# Substitutions in a minibinder against a response regulator receiver protein

The target was a response regulator receiver protein from *Tepidanaerobacter acetatoxydans*, possibly a single domain of it.

Target sequence: MDKIKISIISNETPLSERIKDMLNSLNIFEVDCVDNIEKCSNYYDILMIDMDSFKRESQKALMQIIKKLSRHKKIILLKDMDHANYLQKINILTKPLTEMKLINAICNSMMEDFPEDISEIIV

Starting binder, 85 residues: MDKEKIFVKLGIRMLENPENRKEIKEKAKKGAKNAAYAEIIIFSVFKKLKEKKGVKDIDEAIELAIKVFKLLYDGKYEEAIKILE

Predicted starting complex, target first:
Amino acid sequence: MDKIKISIISNETPLSERIKDMLNSLNIFEVDCVDNIEKCSNYYDILMIDMDSFKRESQKALMQIIKKLSRHKKIILLKDMDHANYLQKINILTKPLTEMKLINAICNSMMEDFPEDISEIIV
Amino acid sequence: MDKEKIFVKLGIRMLENPENRKEIKEKAKKGAKNAAYAEIIIFSVFKKLKEKKGVKDIDEAIELAIKVFKLLYDGKYEEAIKILE
């Protein structure tokens, strides 16, 4: 079975390992954790970036990369409650992280492709 | 992978985890105007259970929704539909 590939970019290892453990328990995701976007392979379906785990200077560089990637990749940003800088069409997952927030962010990222598929399940 | 199976699997996890139940109950009562897609699927099942089967108890609705989603995940569509009719 082809699993959905999620790459997590974070310098906060306990958080990224917690997310990885939660997602792996569902047996439908393949999760890779890296501490640098340059180490990230291009074979992901969803990219999660723990923005607050990086220094301020690195955050500016990351935002430029994310702006380009969001045109063709699904991106979830993990941020503290401070939302001073908004990007359109990027899902923001606020801390503190819960399973429900995580599942909702993933579902929303996937729905942008095929919203009509859900209507077939329910109706 | 089949996207319907993915959403069904996520719905099962959301419903089975006791940590989620308080939020699910509150959003079901409130009518989640800005519900995420996983929540929309769950609340649609709750609505069908209420309208077709008269299930008004939210804890009963949660247990029946888990049963429906597990049947859907296993490809047992006729059995799932019978619960909702």
């Amino acid at each position: 079975m082809d699993k959905i590939k999620i790459s997590i970019i974070s310098n906060e290892t306990p958080l990224s390992e917690r997310i990885k453990d939660m997602l792996n328990s569902l047996n439908i995701f393949e999760v890779d954790c890296v501490d640098n976007i340059e180490k990230c392979s291009n074979y992901y379906d969803i990219l999660m970036i723990d923005m607050d785990s990086f220094k301020r200077e690195s955050q500016k560089a990351l935002m430029q990369i994310i702006k380009k990637l969001s045109r063709h990749k699904k991106i979830i940003l993990l941020k503290d409650m401070d939302h001073a800088n908004y990007l359109q069409k990027i899902n923001i997952l606020t801390k503190p992280l819960t399973e429900m927030k995580l599942i909702n962010a993933i579902c929303n990222s996937m729905m942008e492709d095929f919203p009509e598929d859900i209507s077939e399940i329910i109706v | 992978m089949d996207k319907e199976k993915i959403f069904v699997k996520l719905g099962i996890r959301m419903l089975e985890n006791p940590e989620n139940r308080k939020e699910i109950k509150e959003k079901a009562k409130k009518g989640a105007k800005n519900a995420a897609y996983a929540e929309i699927i769950i609340f649609s099942v709750f609505k069908k259970l209420k309208e077709k089967k008269g299930v008004k108890d939210i804890d009963e609705a949660i247990e029946l929704a888990i049963k429906v989603f597990k049947l859907l995940y296993d490809g047992k569509y006729e059995e799932a539909i019978k619960i909702l009719e």

The site centred on the target helix running from E99 to M111, flanked by I4, L26, I28, F29 and the C-terminal segment. All structures and binding changes described here came from computational prediction rather than experiment. Each design was compared with the working design, initially the starting binder.

## 1. Position 17

Substituting N to Y at position 17 weakened predicted binding. Binder N17 had hydrogen-bonded to target E99 from a loop, and the new design could not be placed reliably. The bulky ring probably could not reproduce that short polar contact.

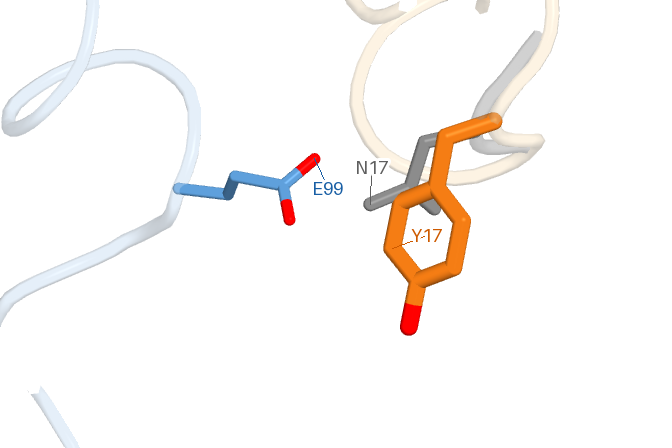
N to Y at position 17 near target E99, with the old side chain gray, the new one orange and target residues blue. Only one of the repeated predictions is pictured each time, with dashes for its possible hydrogen bonds; the text goes by what most predictions agree on, which may be fewer bonds.

## 2. Position 23

With E to S at position 23, predicted affinity was far lower. Binder E23, in helix 2, had rested against target M100, and no dependable pose remained. Serine, polar and a poor helix former, may have suited this spot badly.

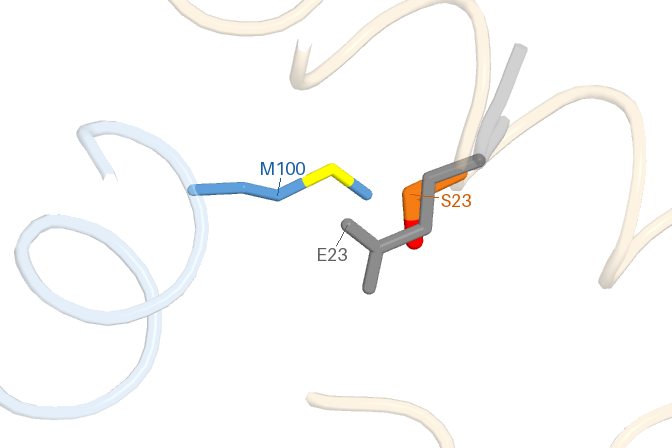
E to S at position 23, overlaid on the earlier pose, beside target M100.

## 3. Position 23

E to I at position 23 left predicted binding essentially unchanged. Isoleucine kept the contact with target M100, although packing elsewhere on target E99, N104 and C107 was reduced. The glutamate's charge appeared dispensable.

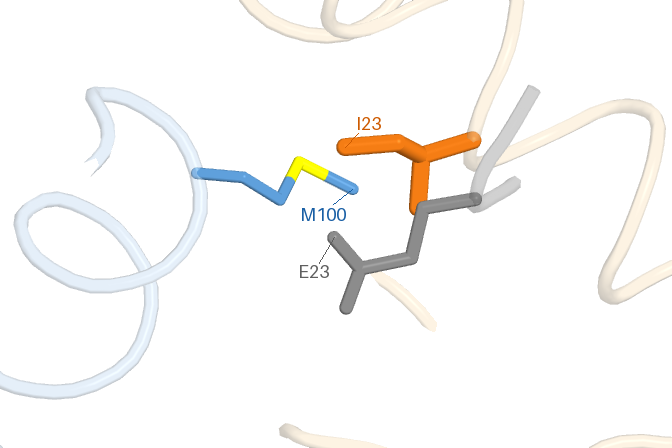
E to I at position 23 beside target M100.

## 4. Position 32

A to V at position 32 was predicted to improve binding and entered the working design. Neither loop residue touched the target consistently. The pose shifted, bringing binder I40 onto target I118 and separating binder E4 from the like-charged target D117, while binder I41 left target I122. The benefit was probably indirect.

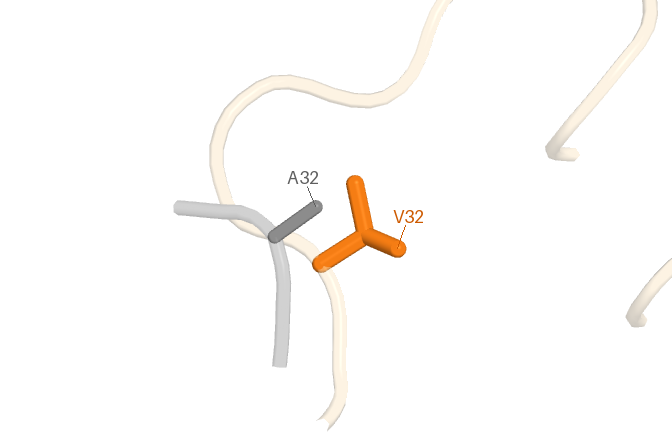
A to V at position 32, with no target residue close enough to draw.

## 5. Positions 10, 14, 37 and 47

This design combined L to A at position 10, M to L at 14, Y to K at 37 and K to F at 47. The modelled interaction became much weaker, with no reliable pose. The original residues had touched target F29, M100, I103, C107, N108, M111 and V123. Lost hydrophobic packing was a plausible cause, but no single substitution could be blamed.

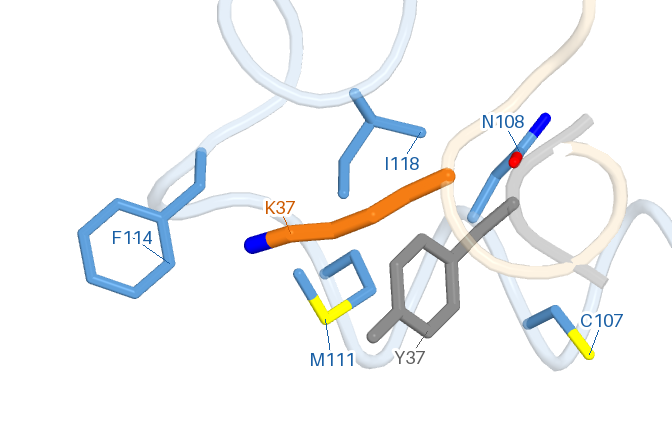
Y to K at position 37, overlaid on the earlier pose, near target N108, M111 and F114.

## 6. Position 1

Predicted affinity stayed about level after M to Q at position 1, which was not retained. The pose moved and the terminal residue lost its contact with target I28, suggesting that this contact contributed little.

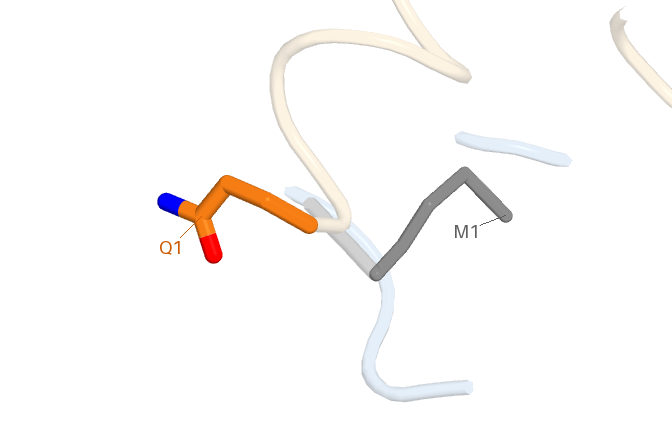
M to Q at position 1, with the old binder overlaid on the new pose and no target residue in range.

## 7. Positions 9, 27, 36 and 37

Together, K to N at position 9, K to R at 27, A to I at 36 and Y to M at 37 were predicted to impair binding severely. Binder K9 had lain against target I28, A36 against target N104, and Y37 against target M111, while K27 only grazed the site. The new complex was too uncertain to separate the effects.

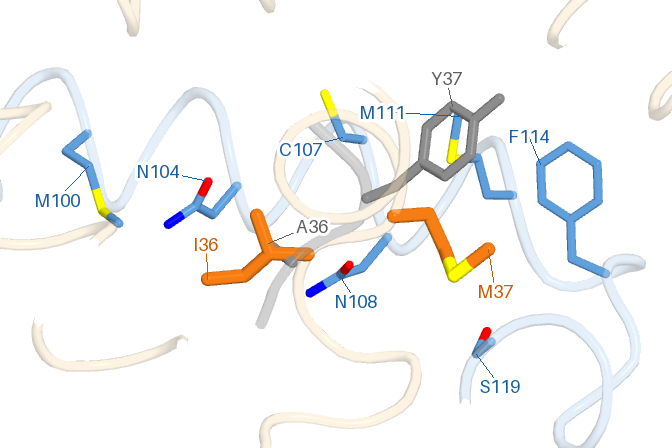
Y to M at position 37 and A to I at 36 near target N104, N108 and M111.

## 8. Positions 10, 19, 37 and 43

The combination of L to A at position 10, E to K at 19, Y to P at 37 and F to D at 43 made predicted binding far weaker. No clear pose emerged. Only binder L10 and Y37 had made steady contacts, and both lost large nonpolar side chains. Aspartate at 43 may also have destabilized the binder's fold.

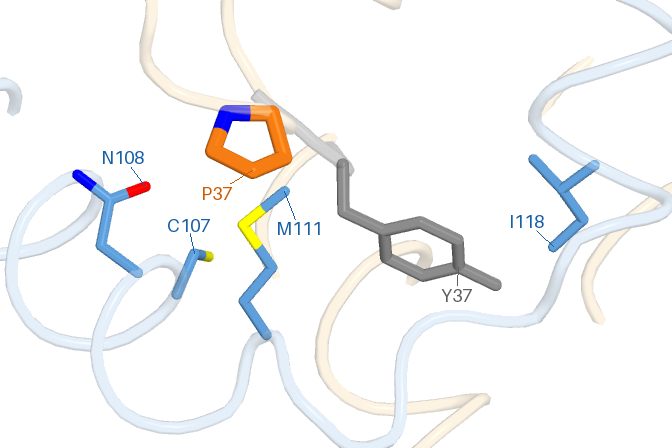
Y to P at position 37 near target C107, N108 and M111.

## 9. Position 20

N to H at position 20 sharply lowered predicted affinity. Binder N20, in helix 2, had hydrogen-bonded to target E99 and packed against target M100. The binding mode became uncertain, perhaps because the larger ring could not fit where the amide had.

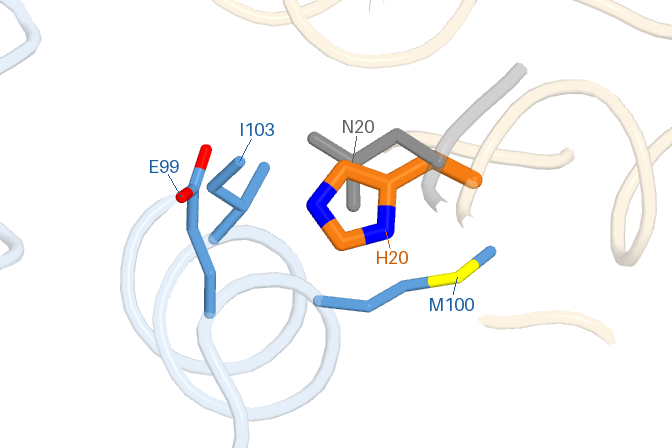
N to H at position 20 near target E99, M100 and I103.

## 10. Position 77

The modelled interaction grew stronger with Y to R at position 77, which was carried forward. Tyrosine, in helix 5, had made no lasting contact, whereas arginine formed a salt bridge with target E120. In the shifted pose, binder I41 and S44 also met target I122. A positive charge plausibly suited this acidic stretch.

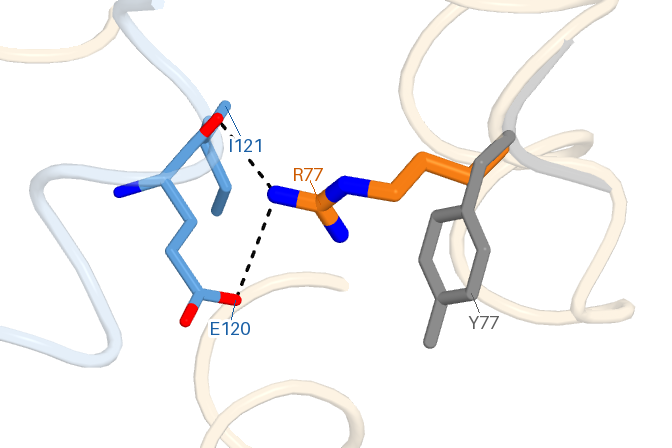
Y to R at position 77 near target E120 and I121, with the old binder overlaid on the new pose.

## 11. Position 6

Predicted binding was weaker after I to V at position 6. Both helix 1 residues packed on target I4 and M110, so the contacts did not explain the difference.

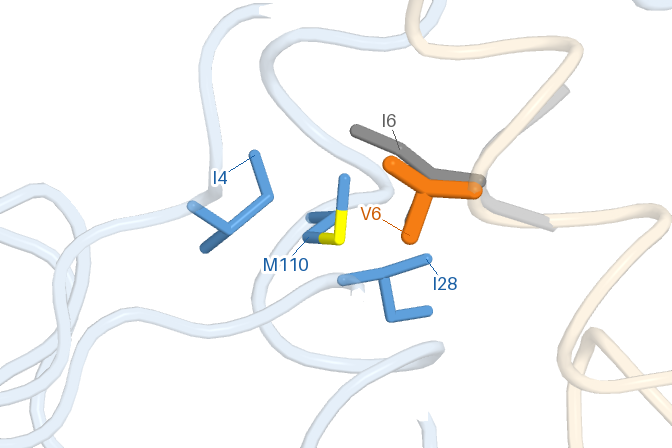
I to V at position 6 near target I4, I28 and M110.

## 12. Position 10

L to W at position 10 was predicted to impair binding greatly. Binder L10, in helix 1, had nestled among target I28, F29, I103 and C107. Tryptophan gave no trustworthy pose and was probably too large for this pocket.

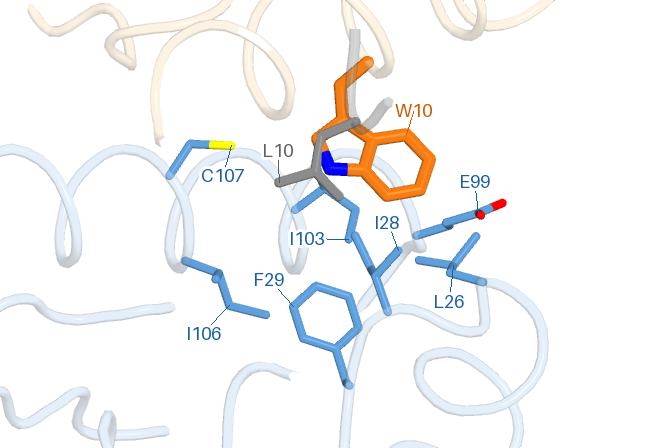
L to W at position 10 among target I28, F29, I103 and C107.

## 13. Positions 4, 7, 8 and 48

With E to A at position 4, F to P at 7, V to A at 8 and K to L at 48, predicted affinity fell steeply. Binder F7 had packed on target C107 and I118, whereas proline reached only target F114 and may have distorted helix 1. Leucine could not make the hydrogen bonds from binder K48 to the backbone of target I122 and V123. Either loss could have contributed.

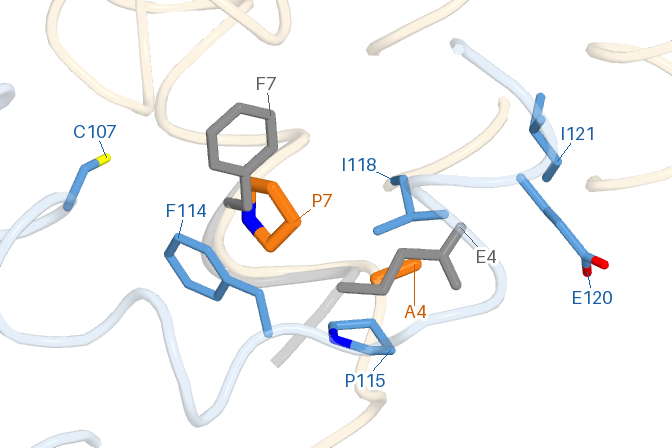
F to P at position 7 and E to A at 4 near target C107, F114, P115 and I118.

## 14. Positions 6, 11, 35 and 37

I to V at position 6, G to A at 11, A to P at 35 and Y to F at 37 together strengthened predicted binding, and all joined the working design. Binder F37, in helix 3, kept the backbone hydrogen bond to target N108 and extended its packing from target M111 to C107 and F114. Binder V6, unfavorable alone, now also reached target I28 and F29. Positions 11 and 35 made no steady contact but may have stiffened the binder. No substitution could be credited individually.

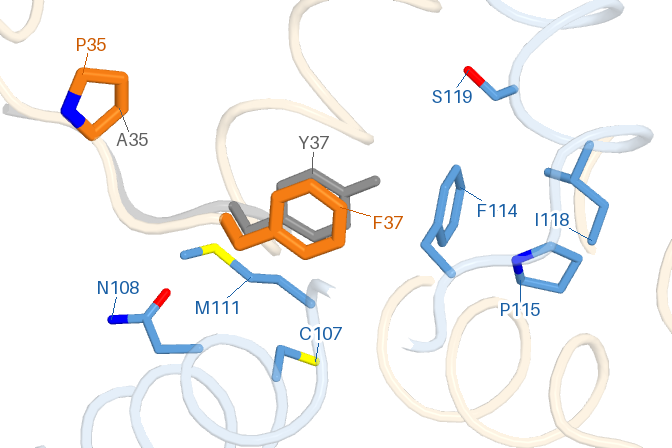
Y to F at position 37 and A to P at 35 near target C107, N108, M111 and F114.

## 15. Position 7

F to Q at position 7 made the modelled interaction much weaker. The ring had covered target C107, M110, D113, F114 and P115. Glutamine touched only C107, and its new hydrogen bond to that backbone apparently could not replace the broad nonpolar contact.

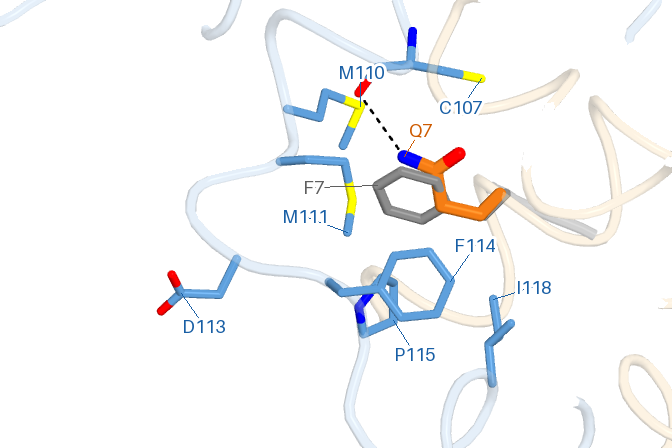
F to Q at position 7 near target C107, M110 and F114.

## 16. Position 13

Predicted affinity was much lower with R to E at position 13. Packing from helix 1 on target L26, E99 and I103 persisted, but the salt bridge to E99 became a pairing of like charges, the probable cause.

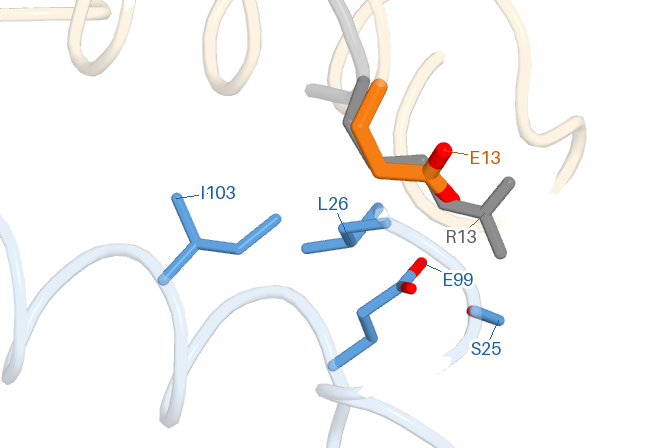
R to E at position 13 near target L26, E99 and I103.

## 17. Position 10

After L to K at position 10, predicted binding was far weaker and the pose was unresolved. Lysine would presumably have buried a charge in the hydrophobic pocket around target F29 and I103.

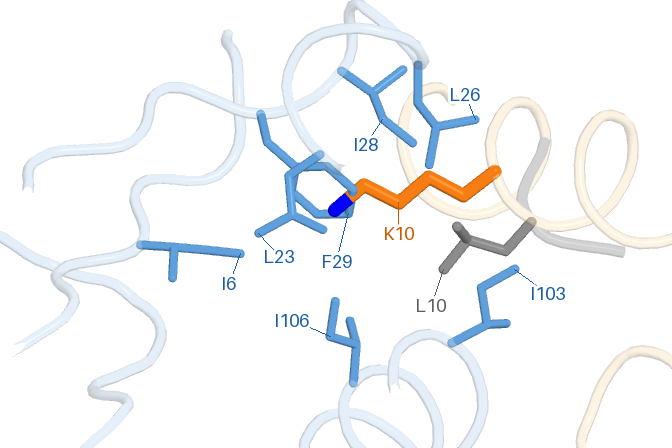
L to K at position 10, overlaid on the earlier pose, near target I28, F29 and I103.

## 18. Positions 1, 3, 23 and 36

Combining M to V at position 1, K to Y at 3, E to A at 23 and A to H at 36 raised predicted affinity, and the set was retained. Binder V1 still touched target I4. Binder Y3 gave up a salt bridge to target D113 but packed on it and on P115. Binder A23 kept contact with target M100, and H36, in a loop, added a hydrogen bond to target N108. Their separate contributions were not resolved.

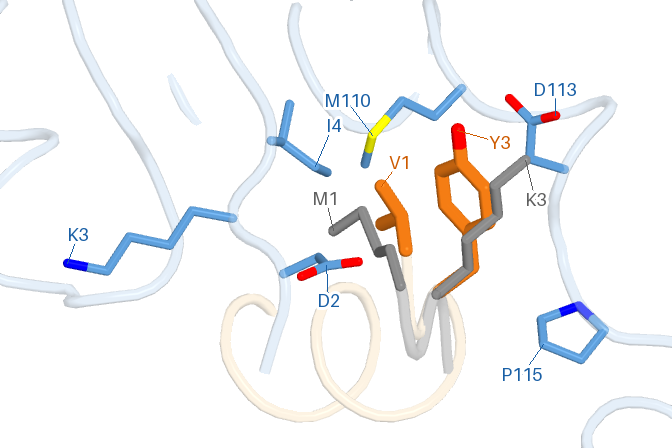
M to V at position 1 and K to Y at 3 near target I4, D113 and P115.

## Final design and target preferences

Design 18 was the best overall, carrying the substitutions from designs 4, 10, 14 and 18. Its predicted binding was far stronger than the starting binder's, with a confidently modelled interface.

Final sequence: VDYEKVFVKLAIRMLENPENRKAIKEKAKKGVKNPHFAEIIIFSVFKKLKEKKGVKDIDEAIELAIKVFKLLYDGKREEAIKILE

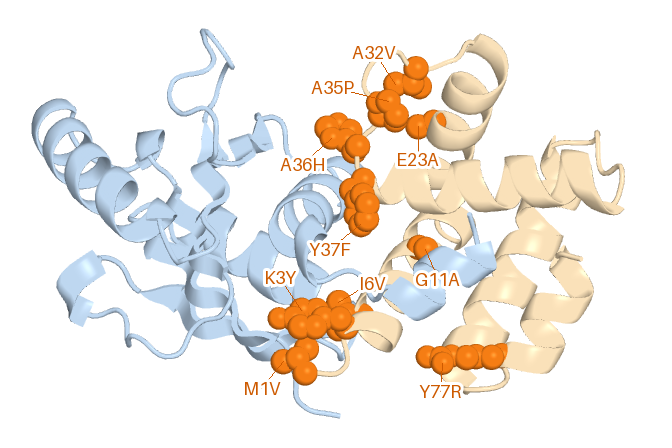
The final complex, with the target pale blue, the binder pale orange and side chains differing from the start as orange spheres.

The predictions favored a hydrophobic centre: leucine at binder position 10 against target I28, F29, I103 and C107, and phenylalanine at 7 against target C107, M110 and F114. Every improved design also kept an aromatic ring at 37 by target M111, although that position was never varied alone.

At the edges, the predictions favored R13, N17 and N20 on the binder around target E99, and arginine at 77 near the acidic C-terminal segment, where it finally paired with target D117. Valine at 32 seemed to help indirectly, and position 23 accepted nonpolar residues against target M100.

They disfavored extra bulk or charge at binder position 10, glutamine at 7, negative charge at 13, rings in place of the asparagines at 17 and 20, and serine at 23.